# A minibinder on the strand edge of a dehydratase

The starting design was an 82-residue minibinder that laid one strand and one helix against its target, the beta-hydroxyacyl-ACP dehydratase of Pseudoalteromonas.

Target: MNKKNKADLSELLDIQDPFLMIDAYELIEAGQSAIGVKHLDAQDWFFQCHLPKSGVMPGTMQIEGMLQTLVLLIYDSFPHGENRALVNEIKVKLLSTITVKSSTEIKYEARIISMRRGICKGEVKGFREGELICSGEFTYVSPHLMATPKLT

Starting design: ERRFRFRLNGADVDMTLRKLDDGRYTVDVTIIFPSGVIADVTYAFPRPDPDDDDDDVEEEILRIVMKEVRLLINVFRPRLNQ

Predicted complex (target, then binder):
Amino acid sequence: MNKKNKADLSELLDIQDPFLMIDAYELIEAGQSAIGVKHLDAQDWFFQCHLPKSGVMPGTMQIEGMLQTLVLLIYDSFPHGENRALVNEIKVKLLSTITVKSSTEIKYEARIISMRRGICKGEVKGFREGELICSGEFTYVSPHLMATPKLT
Amino acid sequence: ERRFRFRLNGADVDMTLRKLDDGRYTVDVTIIFPSGVIADVTYAFPRPDPDDDDDDVEEEILRIVMKEVRLLINVFRPRLNQ
């Protein structure tokens, strides 16, 4: 199913609110690309506690939204595998300060750069009203799909 | 530029604060988790108010990034193979 609602996302990611950092997901093409969306609300917990005077979304929560989007794309690309991907490498640029005042949503565009033998490299770009606000390159490993145990 | 190296919750952290020619600040952070996994994160900040004191701006930026680093380590440490 190309589109997933919030209950689907929580089950697939094994993550519950308030750490669910996307509200919607759409697979564009298995093995290639997907989109995640986070709607911003003034009541979101991170606006209340991270930098409460400024009302700023933590960059870490943007990284989480990027990762949640990418891992779902990975799971869609391995439909018969065990959904147990582990993050092995994170390389991120956080380009803009995000507040609820000027933004209503963040759109994460995820794509797979390479995938072989349980190792996936992916890229995610985050946009606000067409502006690039963050980007990351991530490496995931799925130990159950690796030919030999060599994580070390 | 100003560089900071420390350990936090078992991770090694290397932070570099830079002021660019156009007056904007960036902070480059490298975190090496106990597992050996590496996270490289760049934080970019908008140009400060020209009336603001540089030392005050830099201290606020460092405070923000330290909060981010602490959160990042706590959020991702359980998700990296322990």

The binder's fourth strand paired with a target strand, the backbones of I38, D40, T42 and A44 hydrogen bonding to those of target I90, V92 and L94. Alongside it, the binder's helix covered the surface around target H50, P58, T60 and I63, and binder R79 formed a salt bridge with target E64.

All structures and binding outcomes here were computed, and none was measured. Each mutant was compared with its parent, the best design up to that point.

## The paired strand and the helix beside it

V37->S + Y43->L + A44->I changed both ends of the strand, where the old side chains touched target N88, L94 and L95, respectively. The mutant was computed to be neutral and was not kept. S37 added a hydrogen bond to the backbone of target V87, L43 still met target L94, and I44 held its backbone bond but lost target L95. Small gains and losses may have cancelled.

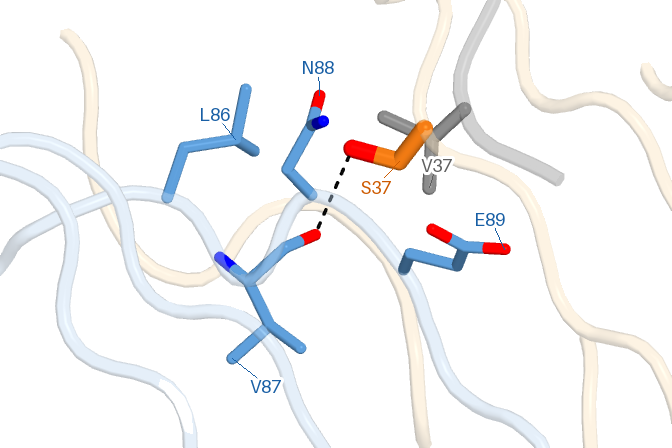
V37->S beside target L86, V87, N88 and E89, with the old side chain gray, the new one orange and target residues blue. These views use one predicted model apiece and draw its polar contacts as dashes; the discussion ignores those that don't recur across predictions.

In P46->E + E68->F + L71->M, the loop proline had only grazed target T97, while L71 had rested on target P58 and T60. E68 had hydrogen bonded to target H50 and T60 and to the backbone of target G59 and T60. This mutant was far less likely to bind, by the model. It could not be placed reliably, and the loss of the glutamate's bonds was a plausible cause.

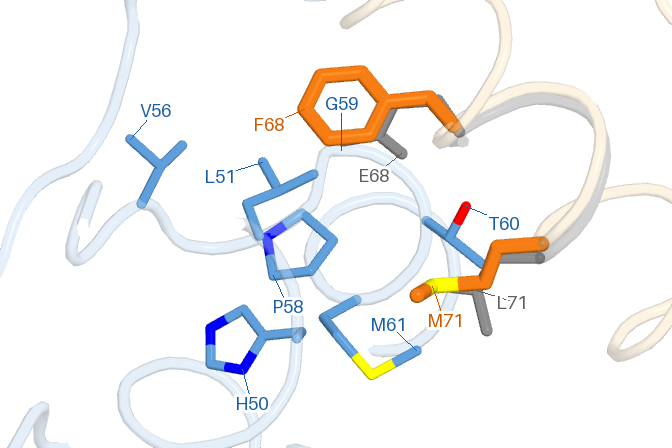
E68->F + L71->M among target H50, L51, V56, P58, G59, T60 and M61.

A39->S added a hydroxyl to a methyl group that sat against target I90. The change was computed to be unfavorable. Serine hardly reached that isoleucine, and a new backbone bond from binder R79 to target V87 did not compensate. A polar group probably suited this small hydrophobic contact poorly.

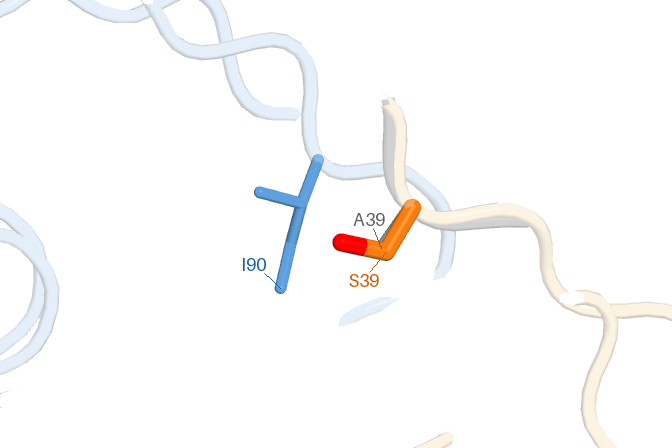
A39->S next to target I90.

I38->G + T42->L + K67->L replaced two strand residues that paired through their backbones, T42 also touching target K93, and a lysine bonded to the backbone of target H50. By the model, binding was about as likely as before, and the parent stayed. The pairing survived, binder L67 lay against target L51, and binder R79 and N81 gained backbone bonds to target V87. Positions 38 and 42 seemed to contribute mainly through their main chain.

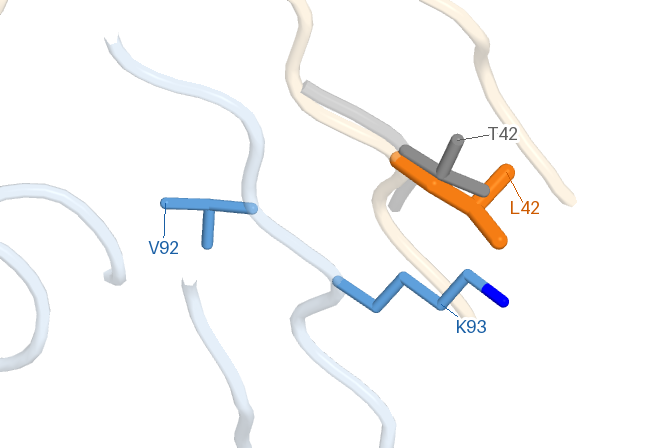
T42->L beside target V92 and K93.

V41->D + K67->E + R79->E put acids in place of the valine nestled among target I63, V92 and L94, the lysine at target H50, and the arginine paired with target E64. The combination was computed to be strongly unfavorable, and no dependable complex emerged. Burying a carboxylate or turning a salt bridge into a repulsion could each have done it.

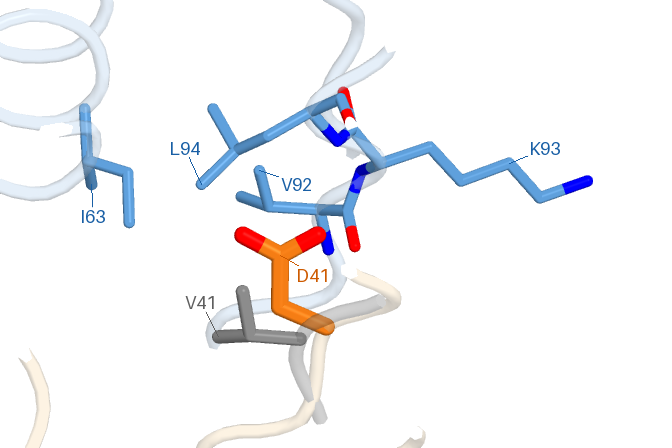
V41->D, laid onto the parent's pose, with target I63, V92, K93 and L94.

## Around target H50, G59 and T60

R63->E + E68->I + L71->A altered an arginine that skimmed target L51, the glutamate bonded to target H50, G59 and T60, and the leucine over target P58 and T60. Binding became much less likely, by the model. With no trustworthy pose to inspect, the lost hydrogen bonds and the reduced packing both remained suspects.

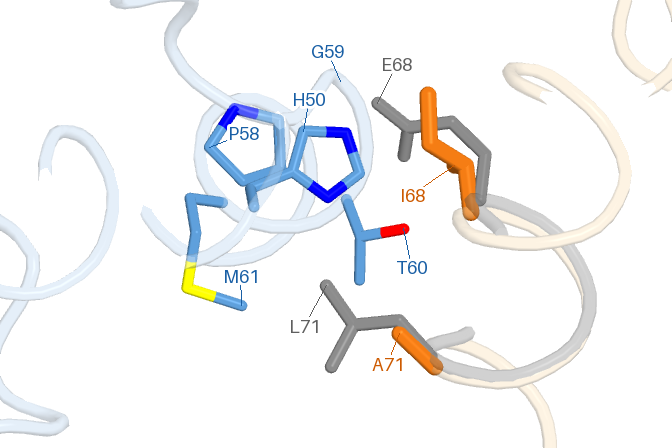
E68->I + L71->A, laid onto the parent's pose, with target H50, P58, G59, T60 and M61.

E68->T changed that glutamate alone, shortening the side chain that reached target H50, P58, G59 and T60. It was computed to be highly unfavorable. Only the bond from its own backbone to target T60 remained. Target G59 and T60 lay at the start of a helix, where free backbone NH groups commonly welcome a carboxylate, and threonine presumably lacked both the reach and the charge.

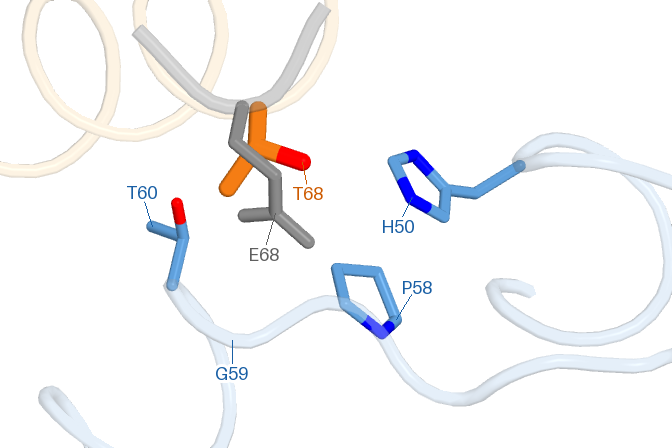
E68->T facing target H50, P58, G59 and T60.

A39->R + T42->V + E68->I combined mutations at the strand's contacts with target I90 and K93 with another replacement of the glutamate at target H50. The mutant was far less likely to bind, by the model, and its placement was uncertain. Isoleucine offered no side-chain hydrogen bonds, and arginine may also have crowded target I90.

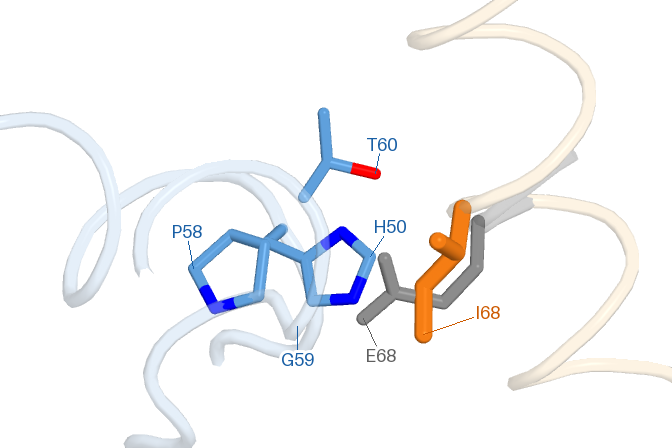
E68->I, laid onto the parent's pose, with target H50, P58, G59 and T60.

E68->W exchanged the carboxylate at target H50, G59 and T60 for a large aromatic ring. The computed effect was strongly unfavorable. Tryptophan hydrogen bonded to target H50 and lay against target H50, V56 and P58, but the bonds to the target backbone were gone. Extra packing apparently could not replace them.

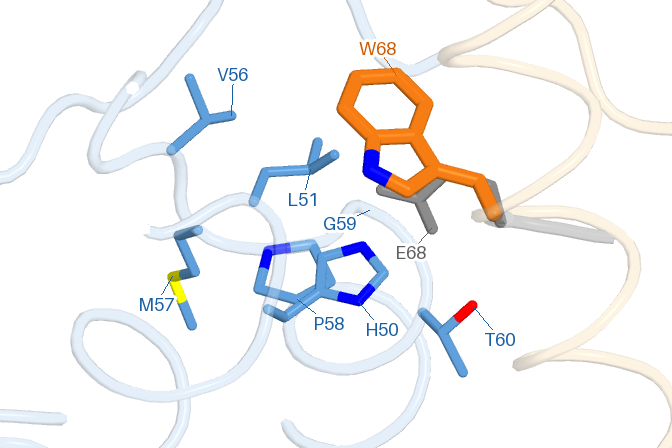
E68->W among target H50, L51, V56, M57, P58, G59 and T60.

A44->W + K67->Y + V75->I enlarged residues that had contacted target L95, H50 and T60, respectively. The result was computed to be neither favorable nor unfavorable, so the parent was retained. W44 spread over target K93 and L95, Y67 leaned on target H50 and P58, and I75 only brushed target T60, M61 and E64. These sites seemed to accept bulk without profiting from it.

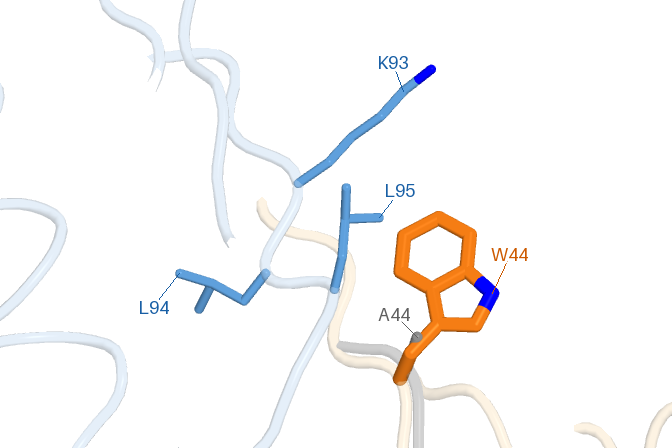
A44->W beside target K93, L94 and L95.

E68->K reversed the charge presented to target H50 and the backbone of target G59 and T60. By the model, this made binding far less likely. No reliable arrangement was found. Lysine had the length but could not accept hydrogen bonds, which fitted a need for the carboxylate itself.

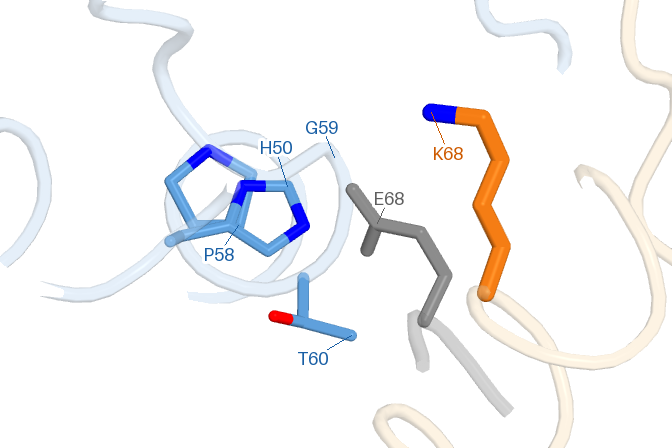
E68->K, laid onto the parent's pose, with target H50, P58, G59 and T60.

## The surface across target T60, I63 and I90

A39->E + L71->D + F76->I changed the alanine on target I90, the leucine on target P58 and T60, and the ring on target I63 and L67. Together they were computed to be unfavorable. E39 still touched target I90, but D71 scarcely met target T60, and I76 contacted target E64 in place of the ring's partners. Thinner hydrophobic packing was a likely explanation.

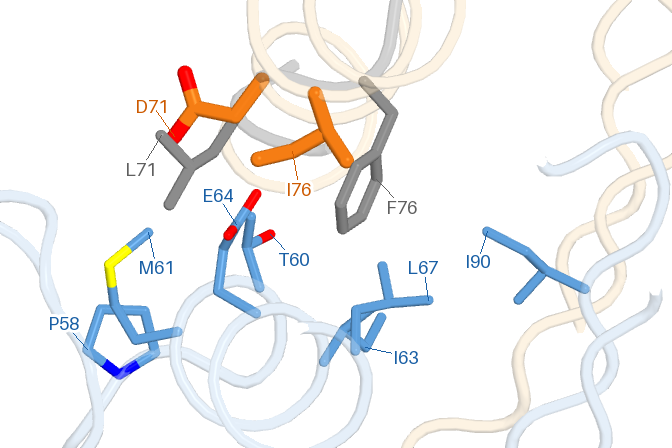
L71->D + F76->I with target P58, T60, M61, I63, E64, L67 and I90.

T42->Q + L71->K + L72->N replaced the threonine by target K93, the leucine on target P58 and T60, and a leucine just within reach of target T60 and I63. This mutant was much less likely to bind, by the model. Q42 preserved the strand contacts, K71 lost target P58, and N72 hydrogen bonded to target T60. That bond probably did not repay the cost of making this helix face polar.

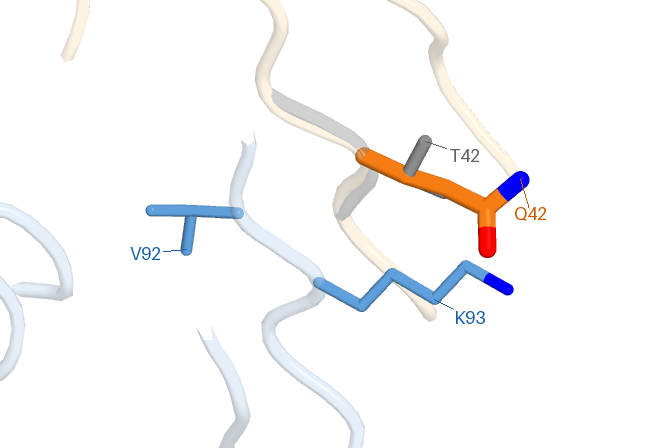
T42->Q beside target V92 and K93.

In A39->V + D40->E + L71->P, the old side chains had touched target I90, target K91, and target P58 and T60, in that order. The set was computed to be unfavorable. V39 kept its contact, E40 stayed paired but approached the like charge of target E89, and P71 made only glancing contact with target T60. Proline may have strained the helix, though no mutation could be singled out.

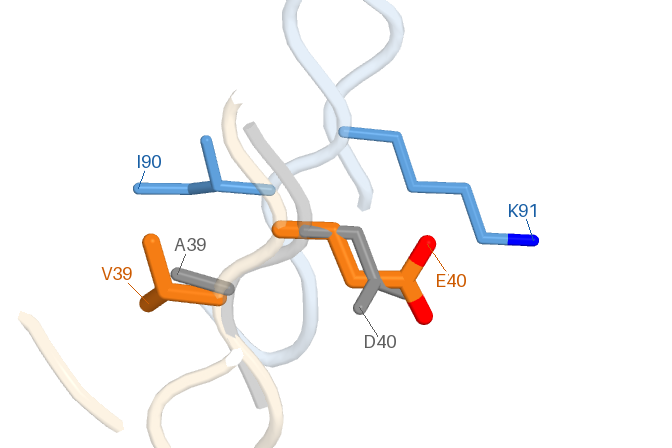
A39->V + D40->E with target I90 and K91.

L72->F put an aromatic ring where leucine had barely reached target T60 and I63. The mutant was more likely to bind, by the model, and became the parent. F72 settled against target T60, I63 and I90, and binder F76 gained contact with target T60. The ring appeared to fill a hydrophobic space between the target's helix and strand that leucine had left partly empty.

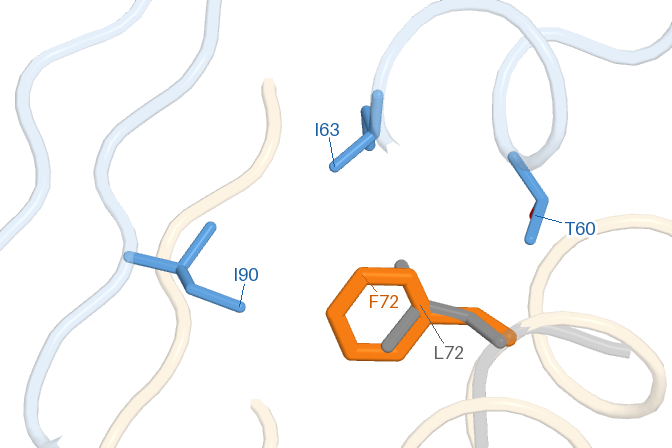
L72->F with target T60, I63 and I90.

## The rim near target N88 and E64, and the scaffold behind

On the parent carrying F72, N81->G removed a loop side chain that had no lasting contact with the target. It was computed to be neutral and was not carried forward. Glycine made no steady contact either, which probably explained the indifference.

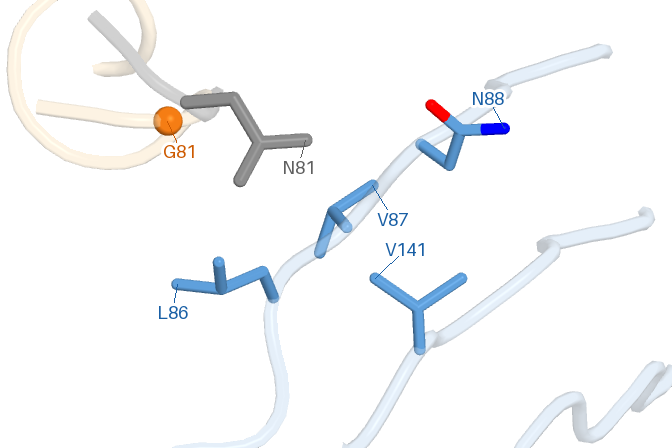
N81->G near target L86, V87, N88 and V141.

I38->T altered a strand residue whose backbone bonded to target I90. The mutant was no more or less likely to bind, by the model, and the parent stood. Threonine kept the same bond, as expected of another beta-branched residue comfortable in a strand.

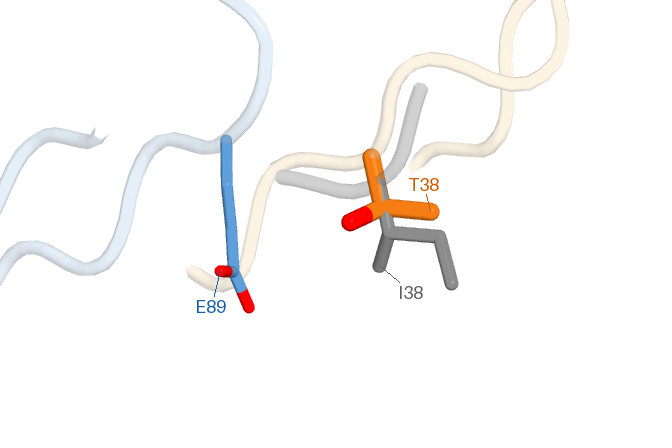
I38->T beside target E89.

I38->T + A44->L + F76->Y repeated that mutation with two others. In this parent, A44 made only its backbone bond to target L94, and F76 lay against target T60, I63, E64 and L67. The combination was computed to be favorable, and all three mutations passed into the new parent.

T38 paired with target N88 as well as I90, and L44 reached target L95. Y76 stayed on target I63 and L67 while hydrogen bonding to both the side chain and backbone of target E64. That hydroxyl was an attractive explanation, since I38->T alone had been neutral, as had earlier mutants with bulkier residues at 44. However, no mutant isolated the tyrosine.

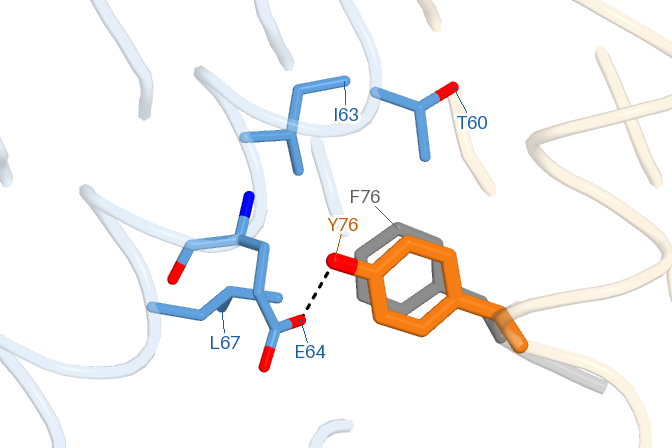
F76->Y with target T60, I63, E64 and L67.

Y25->W enlarged a residue on the binder's third strand that had no consistent target contact. The computed outcome was essentially unchanged, and the mutation was left out. Tryptophan also stayed clear of the target. Binder Y76 lost its contact with target I63, for no reason evident from the contacts.

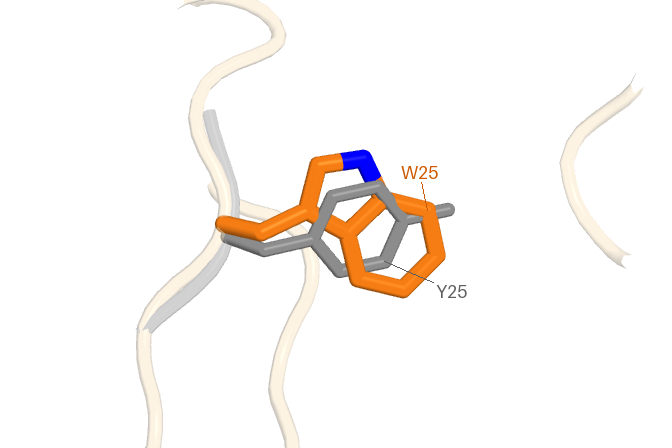
Y25->W, with no target residue close enough to be drawn.

## The whole interface

The best design carried I38->T + A44->L + L72->F + F76->Y. It was more likely to bind than the starting design, by the model, and its interface was predicted with confidence.

Final design: ERRFRFRLNGADVDMTLRKLDDGRYTVDVTIIFPSGVTADVTYLFPRPDPDDDDDDVEEEILRIVMKEVRLFINVYRPRLNQ

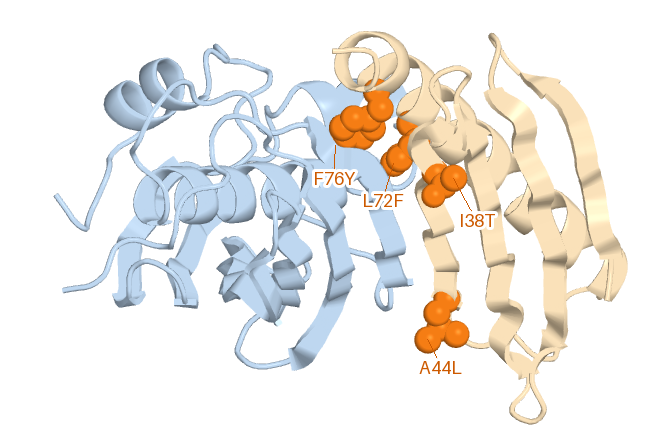
The final complex, with the target pale blue, the binder pale orange and the side chains that differ from the start as orange spheres.

The predictions favored a binder strand paired along target N88 to L94. Binder positions 38, 40, 42 and 44 supplied the backbone bonds, and 38, 42 and 44 tolerated quite different side chains. Between them, alanine was preferred to serine at 39, and valine at 41 supplied nonpolar packing, although it was never tested alone.

On the binder's helix, the clearest predicted requirement was glutamate at 68, bonded to target H50 and the backbone of target G59 and T60. Every replacement, whether smaller, aromatic or positive, came with a large setback. Around it, the predictions favored leucine at 71 and phenylalanine at 72, with tyrosine at 76 and arginine at 79 plausibly serving as partners for target E64. They argued above all against disturbing binder E68 and, mostly on the evidence of combined mutations, against polar or charged residues at binder 39, 41, 71 and 72 or a proline at 71.